# Side-chain changes in a nanobody modelled against an antibiotic biosynthesis monooxygenase

The starting design was a 125-residue nanobody (VHH), modelled with its three binding loops against the helices, strands and a loop of an antibiotic biosynthesis monooxygenase from Spirosomataceae. All structures and effects on binding described here came from computation rather than experiment.

Target sequence: MITLIATITAKKDAVEAVKAALLNLVKHTIEEPGNIQYVLHQEIENPNIFRFYEQFKDQAAFEYHGQQPYIKAMASNAHLMEKPTVLTFLDLV

Starting nanobody: QVQLQESGGGLVQAGGSLRLSCAASGGRFFLTLMGWFRQAPGKEREFVAASEWYFGQTYYADSVRGRFTISRDNAKNTVYLEMNSLKPEDTAVYYCAAQRSPKDNFGEEKAWDFWGQGTQVTVSS

Predicted complex (target, then binder):
């Protein structure tokens, strides 16, 4: 099982555009056979910061997710982002 | 430990093209940013290009925008730099670099956790 937090930092003038794009990823990702969790959060004090809690069945499911058209389409949103997306992989304790 | 190995450097005439590759091995796979720096003789190492893992977003130094293209094959843990319309001022040692965790300014050398040994690119006039 692959578990991670993805942190997305939008430019302060692009918060609503980024939120809409990320909600579209939720819509598609939850339909993936190998997705277990894909939950989007927005920071209360820093609303330009979004965090995904993501779980996939295995490495192959996570790689499949990364190859989807809706993920690849996010490349066109680079101008809306303040920083590169950070992936933090987690183990259950 | 993460190890980065560059390849594809060489000698080329001005206006020519080269393709650099950098393969990452070792460690756990969570390199969020991979990219290229270059260093000409007597100059500081400078940022060239980067590609982030998740959304495949790309970043370029102004001096190479439109001429160089960075791409990434996540299945192979490999980043590529397609260099077109090469100029003598592109002559440098090109270093692959990787970032495990993002830093505030990835244009700076200090923001990068792992480095390759470099590959020489020489552009003759």
């Amino acid at each position: 099982m692959i578990t991670l937090i993805a942190t997305i930092t939008a430019k302060k003038d692009a918060v609503e555009a980024v939120k809409a794009a990320l909600l579209n990823l939720v819509k598609h990702t939850i339909e993936e056979p190998g997705n277990i969790q894909y939950v989007l959060h927005q920071e209360i004090e820093n609303p330009n910061i979004f965090r995904f809690y993501e779980q996939f069945k295995d490495q192959a499911a996570f790689e499949y997710h990364g190859q989807q058209p809706y993920i690849k389409a996010m490349a066109s949103n680079a101008h809306l982002m303040e920083k590169p997306t950070v992936l933090t992989f987690l183990d259950l304790v | 430990q993460v190890q980065l190995q560059e390849s594809g450097g060489g000698l080329v005439q001005a206006g020519g093209s080269l393709r650099l590759s950098c393969a990452a091995s070792g460690g756990r796979f969570f390199l969020t940013l991979m990219g290229w720096f270059r260093q000409a003789p007597g100059k500081e190492r400078e940022f060239v290009a980067a590609s982030e893992w998740y959304f495949g977003q790309t970043y370029y130094a102004d001096s190479v925008r439109g001429r160089f293209t960075i791409s990434r094959d996540n299945a192979k843990n490999t980043v590529y730099l397609e260099m077109n319309s090469l100029k003598p001022e592109d002559t440098a040692v090109y270093y692959c670099a990787a970032q495990r965790s993002p830093k505030d300014n990835f244009g700076e050398e200090k923001a990068w956790d792992f480095w390759g040994q470099g590959t020489q690119v020489t552009v003759s006039s």

Numbering runs sequentially along each chain, not by an antibody scheme. In CDR2, binder Y54 hydrogen-bonded to target Y38, E54 and H65, while binder F55 lay among target L22, L25, I71 and M74. Binder W53 contacted target F62 and L87, and binder Q57 hydrogen-bonded to the backbone of target M74. CDR1 rested on target P84, L87 and F89. CDR3 met target P84 and V86, and its D104 formed a salt bridge with target K83.

Each trial changed the binder and was compared with the baseline, the best design up to that point.

## 1. F29I

The F29I variant, set against the starting design, was predicted to bind the target about equally well. In CDR1, F29 had only grazed target F89, and isoleucine made no consistent contact. The ring probably contributed little to the interface, and the baseline was unchanged.

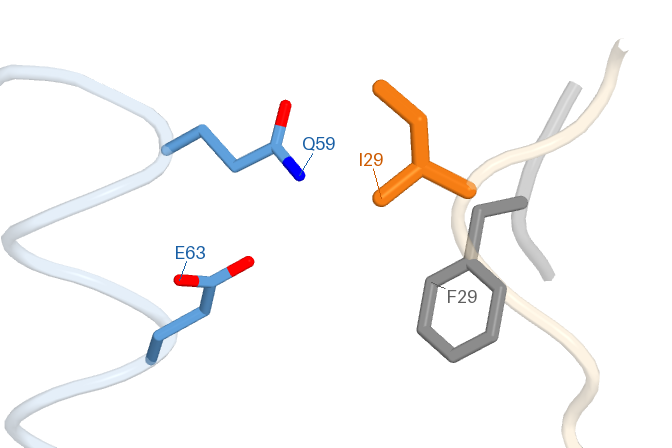
F29I near target Q59 and E63, with the old side chain in gray, the new one in orange and target residues in blue. Here and below, any dashes link polar atoms that lie close in one sampled model; the text goes by what most predictions agree on, which may be fewer bonds.

## 2. F106L

The predicted effect of F106L on binding was negligible. Leucine at this CDR3 position rested against target P84, as phenylalanine had. Binder P102 also reached that proline, and binder E52 gained a hydrogen bond to the backbone of target T85. An aliphatic side chain apparently sufficed here but offered no advantage, so F106 stayed.

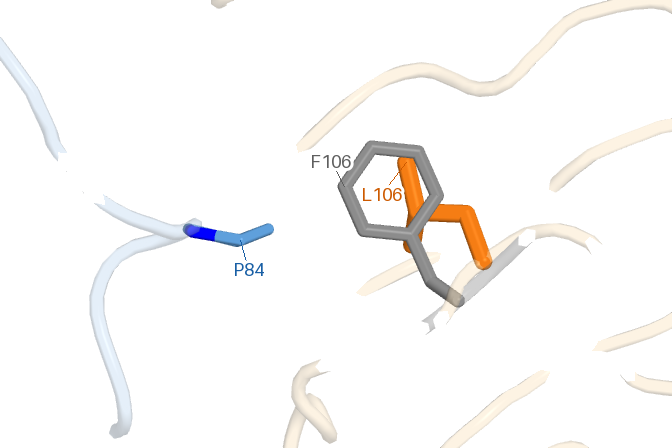
F106L beside target P84.

## 3. W53Y

W53Y was evaluated as beneficial to predicted binding. Tryptophan in CDR2 had touched both target F62 and L87, whereas tyrosine kept only F62. The smaller ring may have fitted more easily, although the contacts alone did not explain the gain. This variant became the baseline.

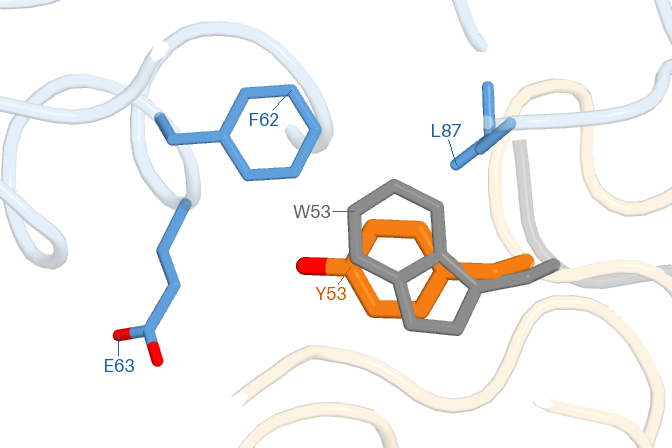
W53Y with target F62, E63 and L87.

## 4. F55V and G56V

Swapping in F55V and G56V was predicted to leave a far weaker binder. In the baseline, F55 of CDR2 lay against target L25, I71, M74 and T85, and G56 only brushed target A75. The variant could not be placed reliably on the target, so its contacts were unknown.

Valine may have been too short to fill the hydrophobic site, or replacing glycine may have strained the loop. The two effects could not be separated, and neither change was kept.

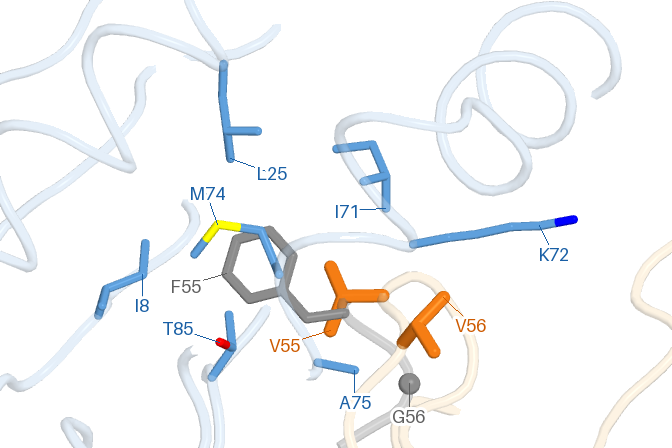
F55V and G56V with target I8, L25, I71, K72, M74, A75 and T85.

## 5. T32Q

Relative to the baseline, the T32Q variant was a stronger binder in the model. Threonine in CDR1 had scarcely reached target T85 and L87. Glutamine lay against L87 and hydrogen-bonded to its backbone, suggesting that the longer side chain could reach exposed polar groups on this strand.

Binder Y53 regained contact with target L87. A salt bridge from binder R28 to target D91 was lost, as were contacts from binder F30 to target Q59 and from binder Y54 to target F62. T32Q was carried forward.

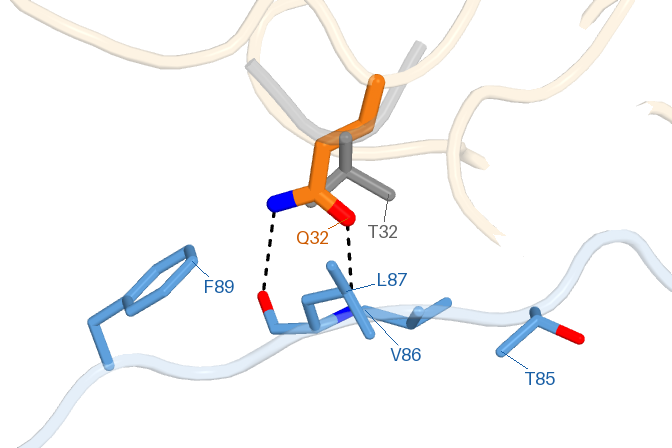
T32Q beside target T85, V86, L87 and F89.

## 6. Q32E

For Q32E, the binding prediction was a loss. Glutamate kept both the contact with target L87 and the hydrogen bond to its backbone. However, binder Y53, F55 and D104 lost close contact with target L87, T85 and K83, respectively. Since glutamate and glutamine are nearly the same shape, the cost may have come from partly burying a charge beside leucine. Q32 was retained.

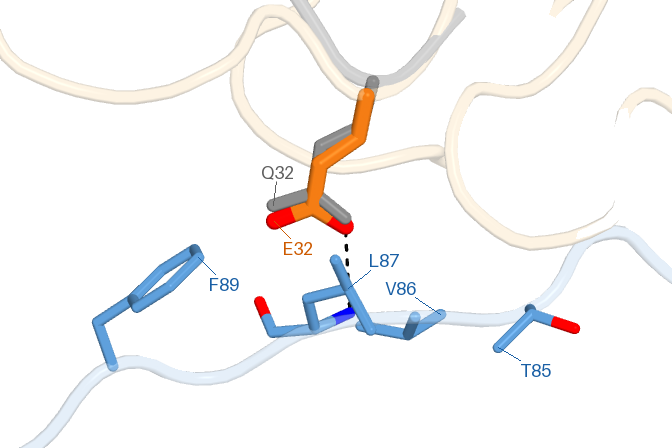
Q32E beside target T85, V86, L87 and F89.

## 7. P102Q

P102Q proved detrimental to computed binding. Glutamine at this CDR3 position touched target P84 and V86, just as proline had. Binder E52 gained a hydrogen bond to target T85 and binder Y54 regained target F62, while binder D104 drew less close to target K83. These shifts did not clearly explain the decline, but proline restricts the backbone and may have held the loop in shape. The change was dropped.

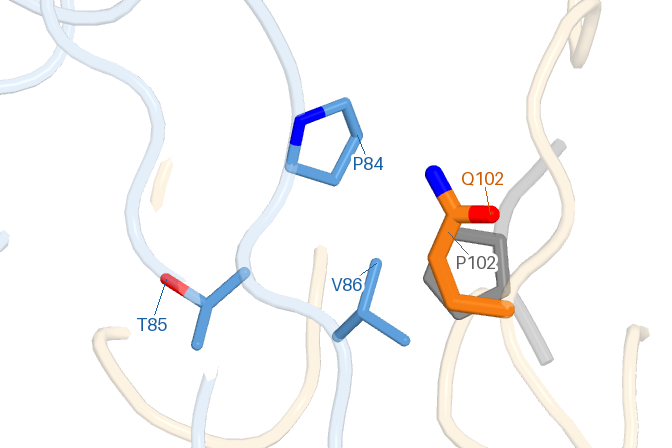
P102Q facing target P84, T85 and V86.

## 8. P102M

Introducing P102M was expected to weaken binding. Methionine also maintained the contacts with target P84 and V86. Binder F30 regained target Q59, and binder D104 again lost its snug fit against target K83. That both a polar and a hydrophobic replacement fell short suggested that proline's rigid, compact ring mattered more than polarity. P102 remained.

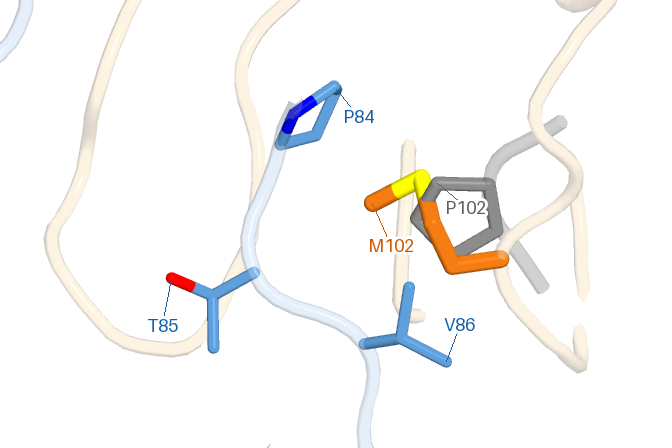
P102M facing target P84, T85 and V86.

## 9. E52D

The E52D variant and the baseline were equivalent in predicted binding. Glutamate in CDR2 had leaned on target P84, whereas the shorter aspartate hydrogen-bonded to the backbone of target T85. One modest interaction seemed to replace another, and E52 stayed.

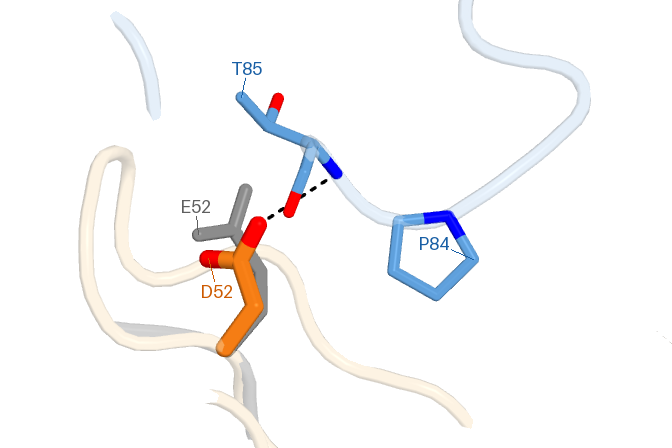
E52D near target P84 and T85.

## 10. F106W

The computed result for F106W was a gain in binding. Tryptophan occupied the same CDR3 position against target P84. Binder Y54 picked up target A6, while binder F55 and D104 lost close contact with target T85 and K83, respectively.

Proline stacks well against aromatic rings, and the broad indole may have covered it more fully. Because leucine had matched phenylalanine, the benefit seemed to lie in tryptophan's larger surface rather than in aromaticity alone. This variant became the baseline.

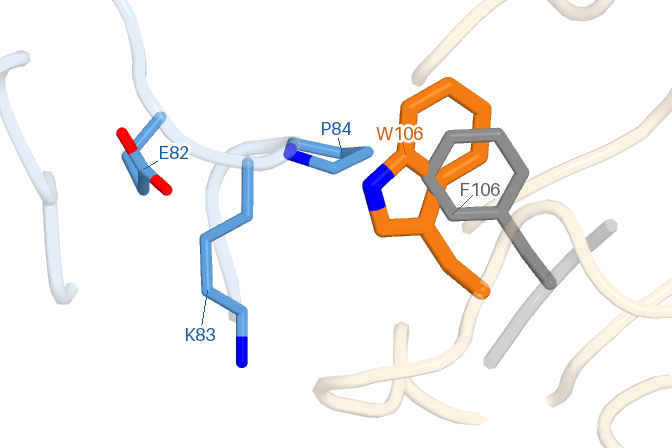
F106W with target E82, K83 and P84.

## 11. Y53P and G56L

Together, Y53P and G56L were inconsequential for predicted binding. Y53 had contacted target F62 and L87, and proline kept only L87. G56 had grazed target A75, and leucine found no lasting partner. Binder Q32 and P102 lost nonpolar contacts with target L87 and P84, respectively, and a backbone hydrogen bond between binder F55 and target A75 disappeared.

Neither change was adopted. Their individual effects were unresolved, but CDR2 evidently could manage without an aromatic ring at 53 or glycine at 56. This made F55V the likelier cause of the loss in trial 4.

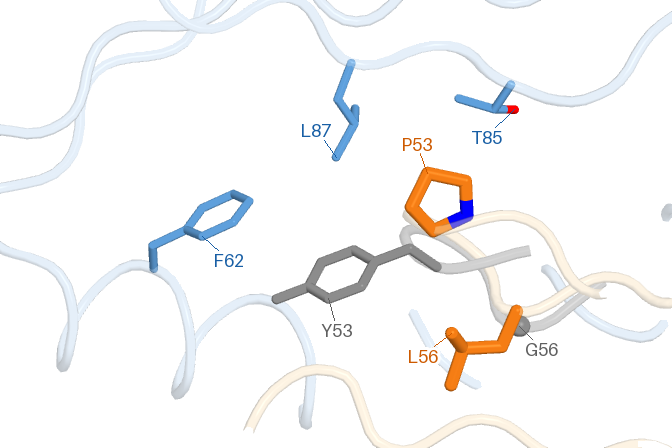
Y53P and G56L with target F62, T85 and L87.

## 12. E52D

Swapping E52D into the baseline that now carried W106 left predicted binding about the same. Here glutamate touched target P84 and hydrogen-bonded to both the backbone and side chain of target T85, while aspartate only skimmed T85. Those bonds apparently added little, perhaps because water could satisfy the same groups. The baseline stood.

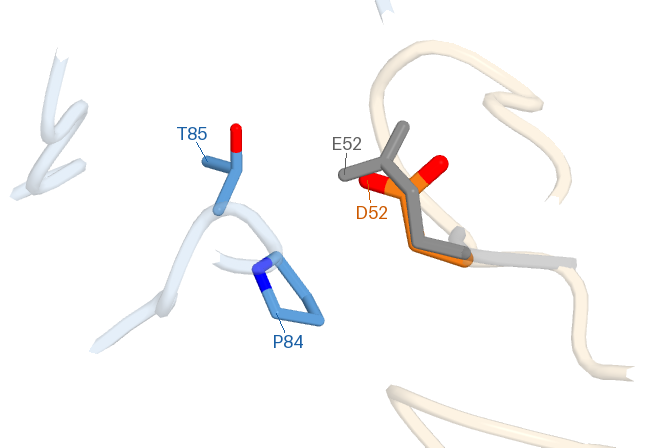
E52D near target P84 and T85.

## 13. Q57S and T58G

The variant with Q57S and T58G was predicted to bind more strongly than the baseline. Q57 in CDR2 had hydrogen-bonded to the backbone of target M74 and contacted M74, A75, A78 and M81. Serine touched only A78, and position 58 remained marginally in contact with that alanine.

Binder E52 settled against target T85 and binder Y59 against target K83, while the backbone hydrogen bond from binder F55 to target A75 was lost. Smaller residues may have let the loop seat more comfortably beside the helix, but neither change could be credited alone. Both were carried forward.

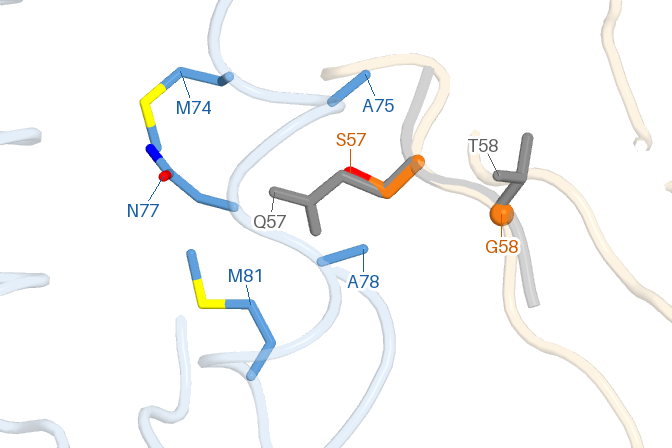
Q57S and T58G beside target M74, A75, N77, A78 and M81.

## 14. F55E

For F55E, the prediction was a large loss of binding. Phenylalanine had nestled among target I8, L25, I71 and M74. Glutamate abandoned these residues and hydrogen-bonded to target Q67.

The surrounding interface shifted as well. Binder Y54 left target A6 and met G66 and I71, binder E52 lost close contact with target P84 and T85, and binder F30 reached target L87. A carboxylate is costly to bury among nonpolar side chains, which plausibly drove the rearrangement. F55 was retained.

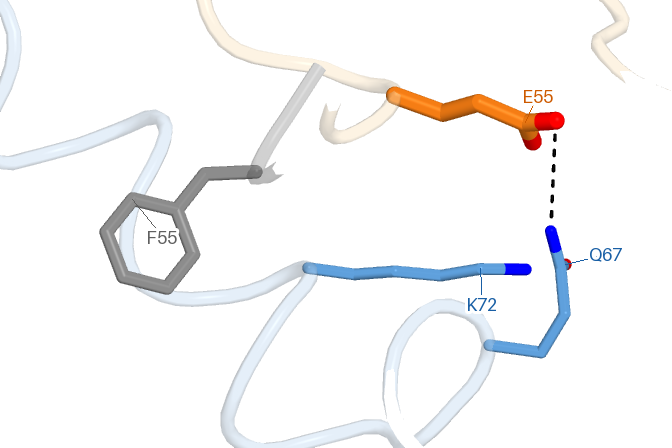
F55E with target Q67 and K72, showing the old binder laid onto the new pose.

## 15. D104V

D104V was judged neutral for computed binding. Aspartate in CDR3 had formed a salt bridge with target K83, which valine only brushed. Exposed ion pairs often contribute little because they compete with water, and that may have applied here. The baseline kept D104.

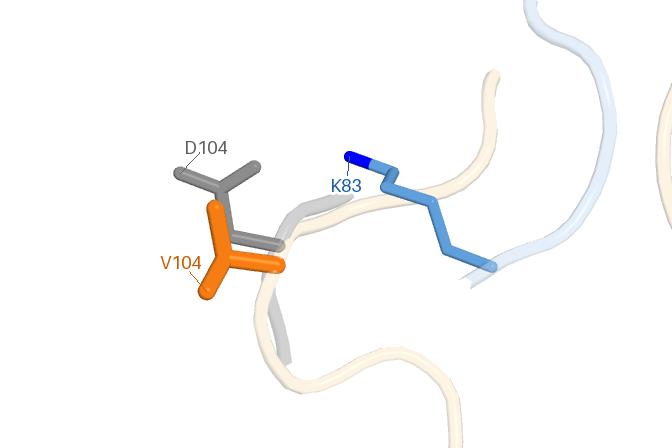
D104V beside target K83.

## 16. E52D

Placing E52D in the baseline with S57 and G58 was expected to give an equally good binder. Aspartate preserved the contact with target P84 and the hydrogen bond to the backbone of target T85, but lost glutamate's other interactions with T85. Binder F30 and Y59 gained contacts with target L87 and M81, respectively. Either acid thus appeared acceptable in all three backgrounds, and E52 remained.

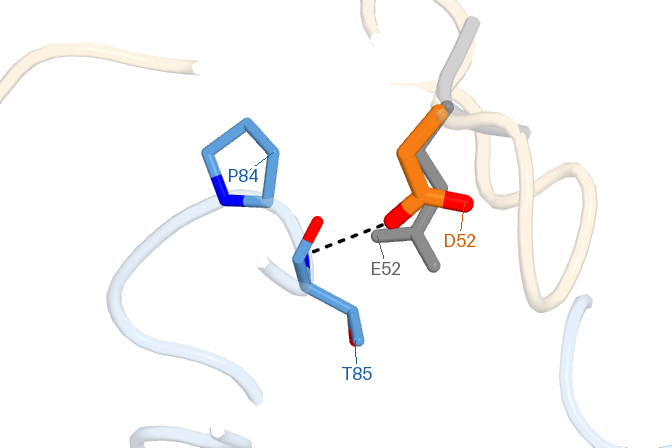
E52D near target P84 and T85.

## 17. S101D

The S101D variant matched the baseline in predicted binding. Serine in CDR3 had lightly touched target V86 and L87, and aspartate grazed only L87. Binder F30 gained contact with target L87. Position 101 was probably peripheral enough for a charge to stay solvated, and the change was not kept.

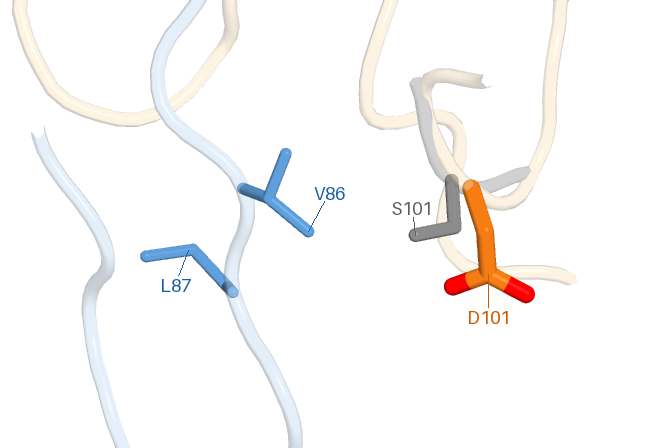
S101D near target V86 and L87.

## The final design

The best design emerged from trial 13 and carried T32Q, W53Y, Q57S, T58G and F106W. It was predicted to bind far better than the starting nanobody, and its interface was modelled with confidence.

Final sequence: QVQLQESGGGLVQAGGSLRLSCAASGGRFFLQLMGWFRQAPGKEREFVAASEYYFGSGYYADSVRGRFTISRDNAKNTVYLEMNSLKPEDTAVYYCAAQRSPKDNWGEEKAWDFWGQGTQVTVSS

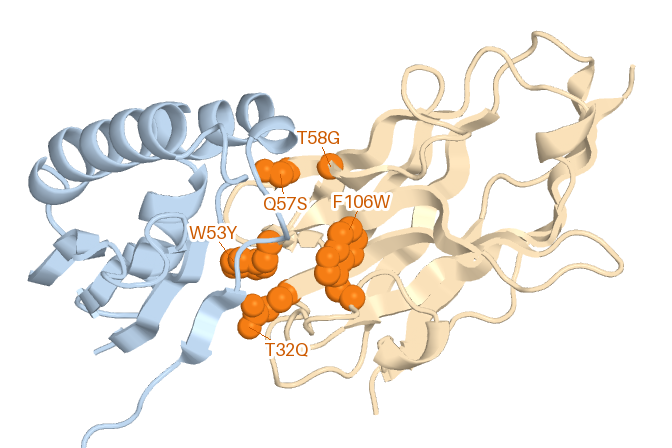
The final complex, with the target in pale blue, the binder in pale orange and side chains that differ from the start as orange spheres.

## What the predictions favor

The predictions favored a large hydrophobic side chain at binder position 55, with phenylalanine set among target I8, L25, I71 and M74. Beside it, binder Y54 hydrogen-bonded to target Y38, E54 and H65 and appeared central, although it was never varied. Along target P84 to L87, the preferred binder residues were tryptophan at 106 over P84, proline at 102 against P84 and V86, and neutral glutamine at 32 reaching the L87 backbone. Tyrosine was preferred to tryptophan at binder position 53, next to target F62, and the small pair S57 and G58 was favored near target A78.

The changes to avoid were a charge at binder position 55 or 32, long flexible replacements for P102, and probably a smaller side chain at 55. Binder positions 29, 52, 101 and 104 tolerated the substitutions tried. Overall, the modelled interface depended more on well-fitted nonpolar surfaces than on accumulating hydrogen bonds or salt bridges.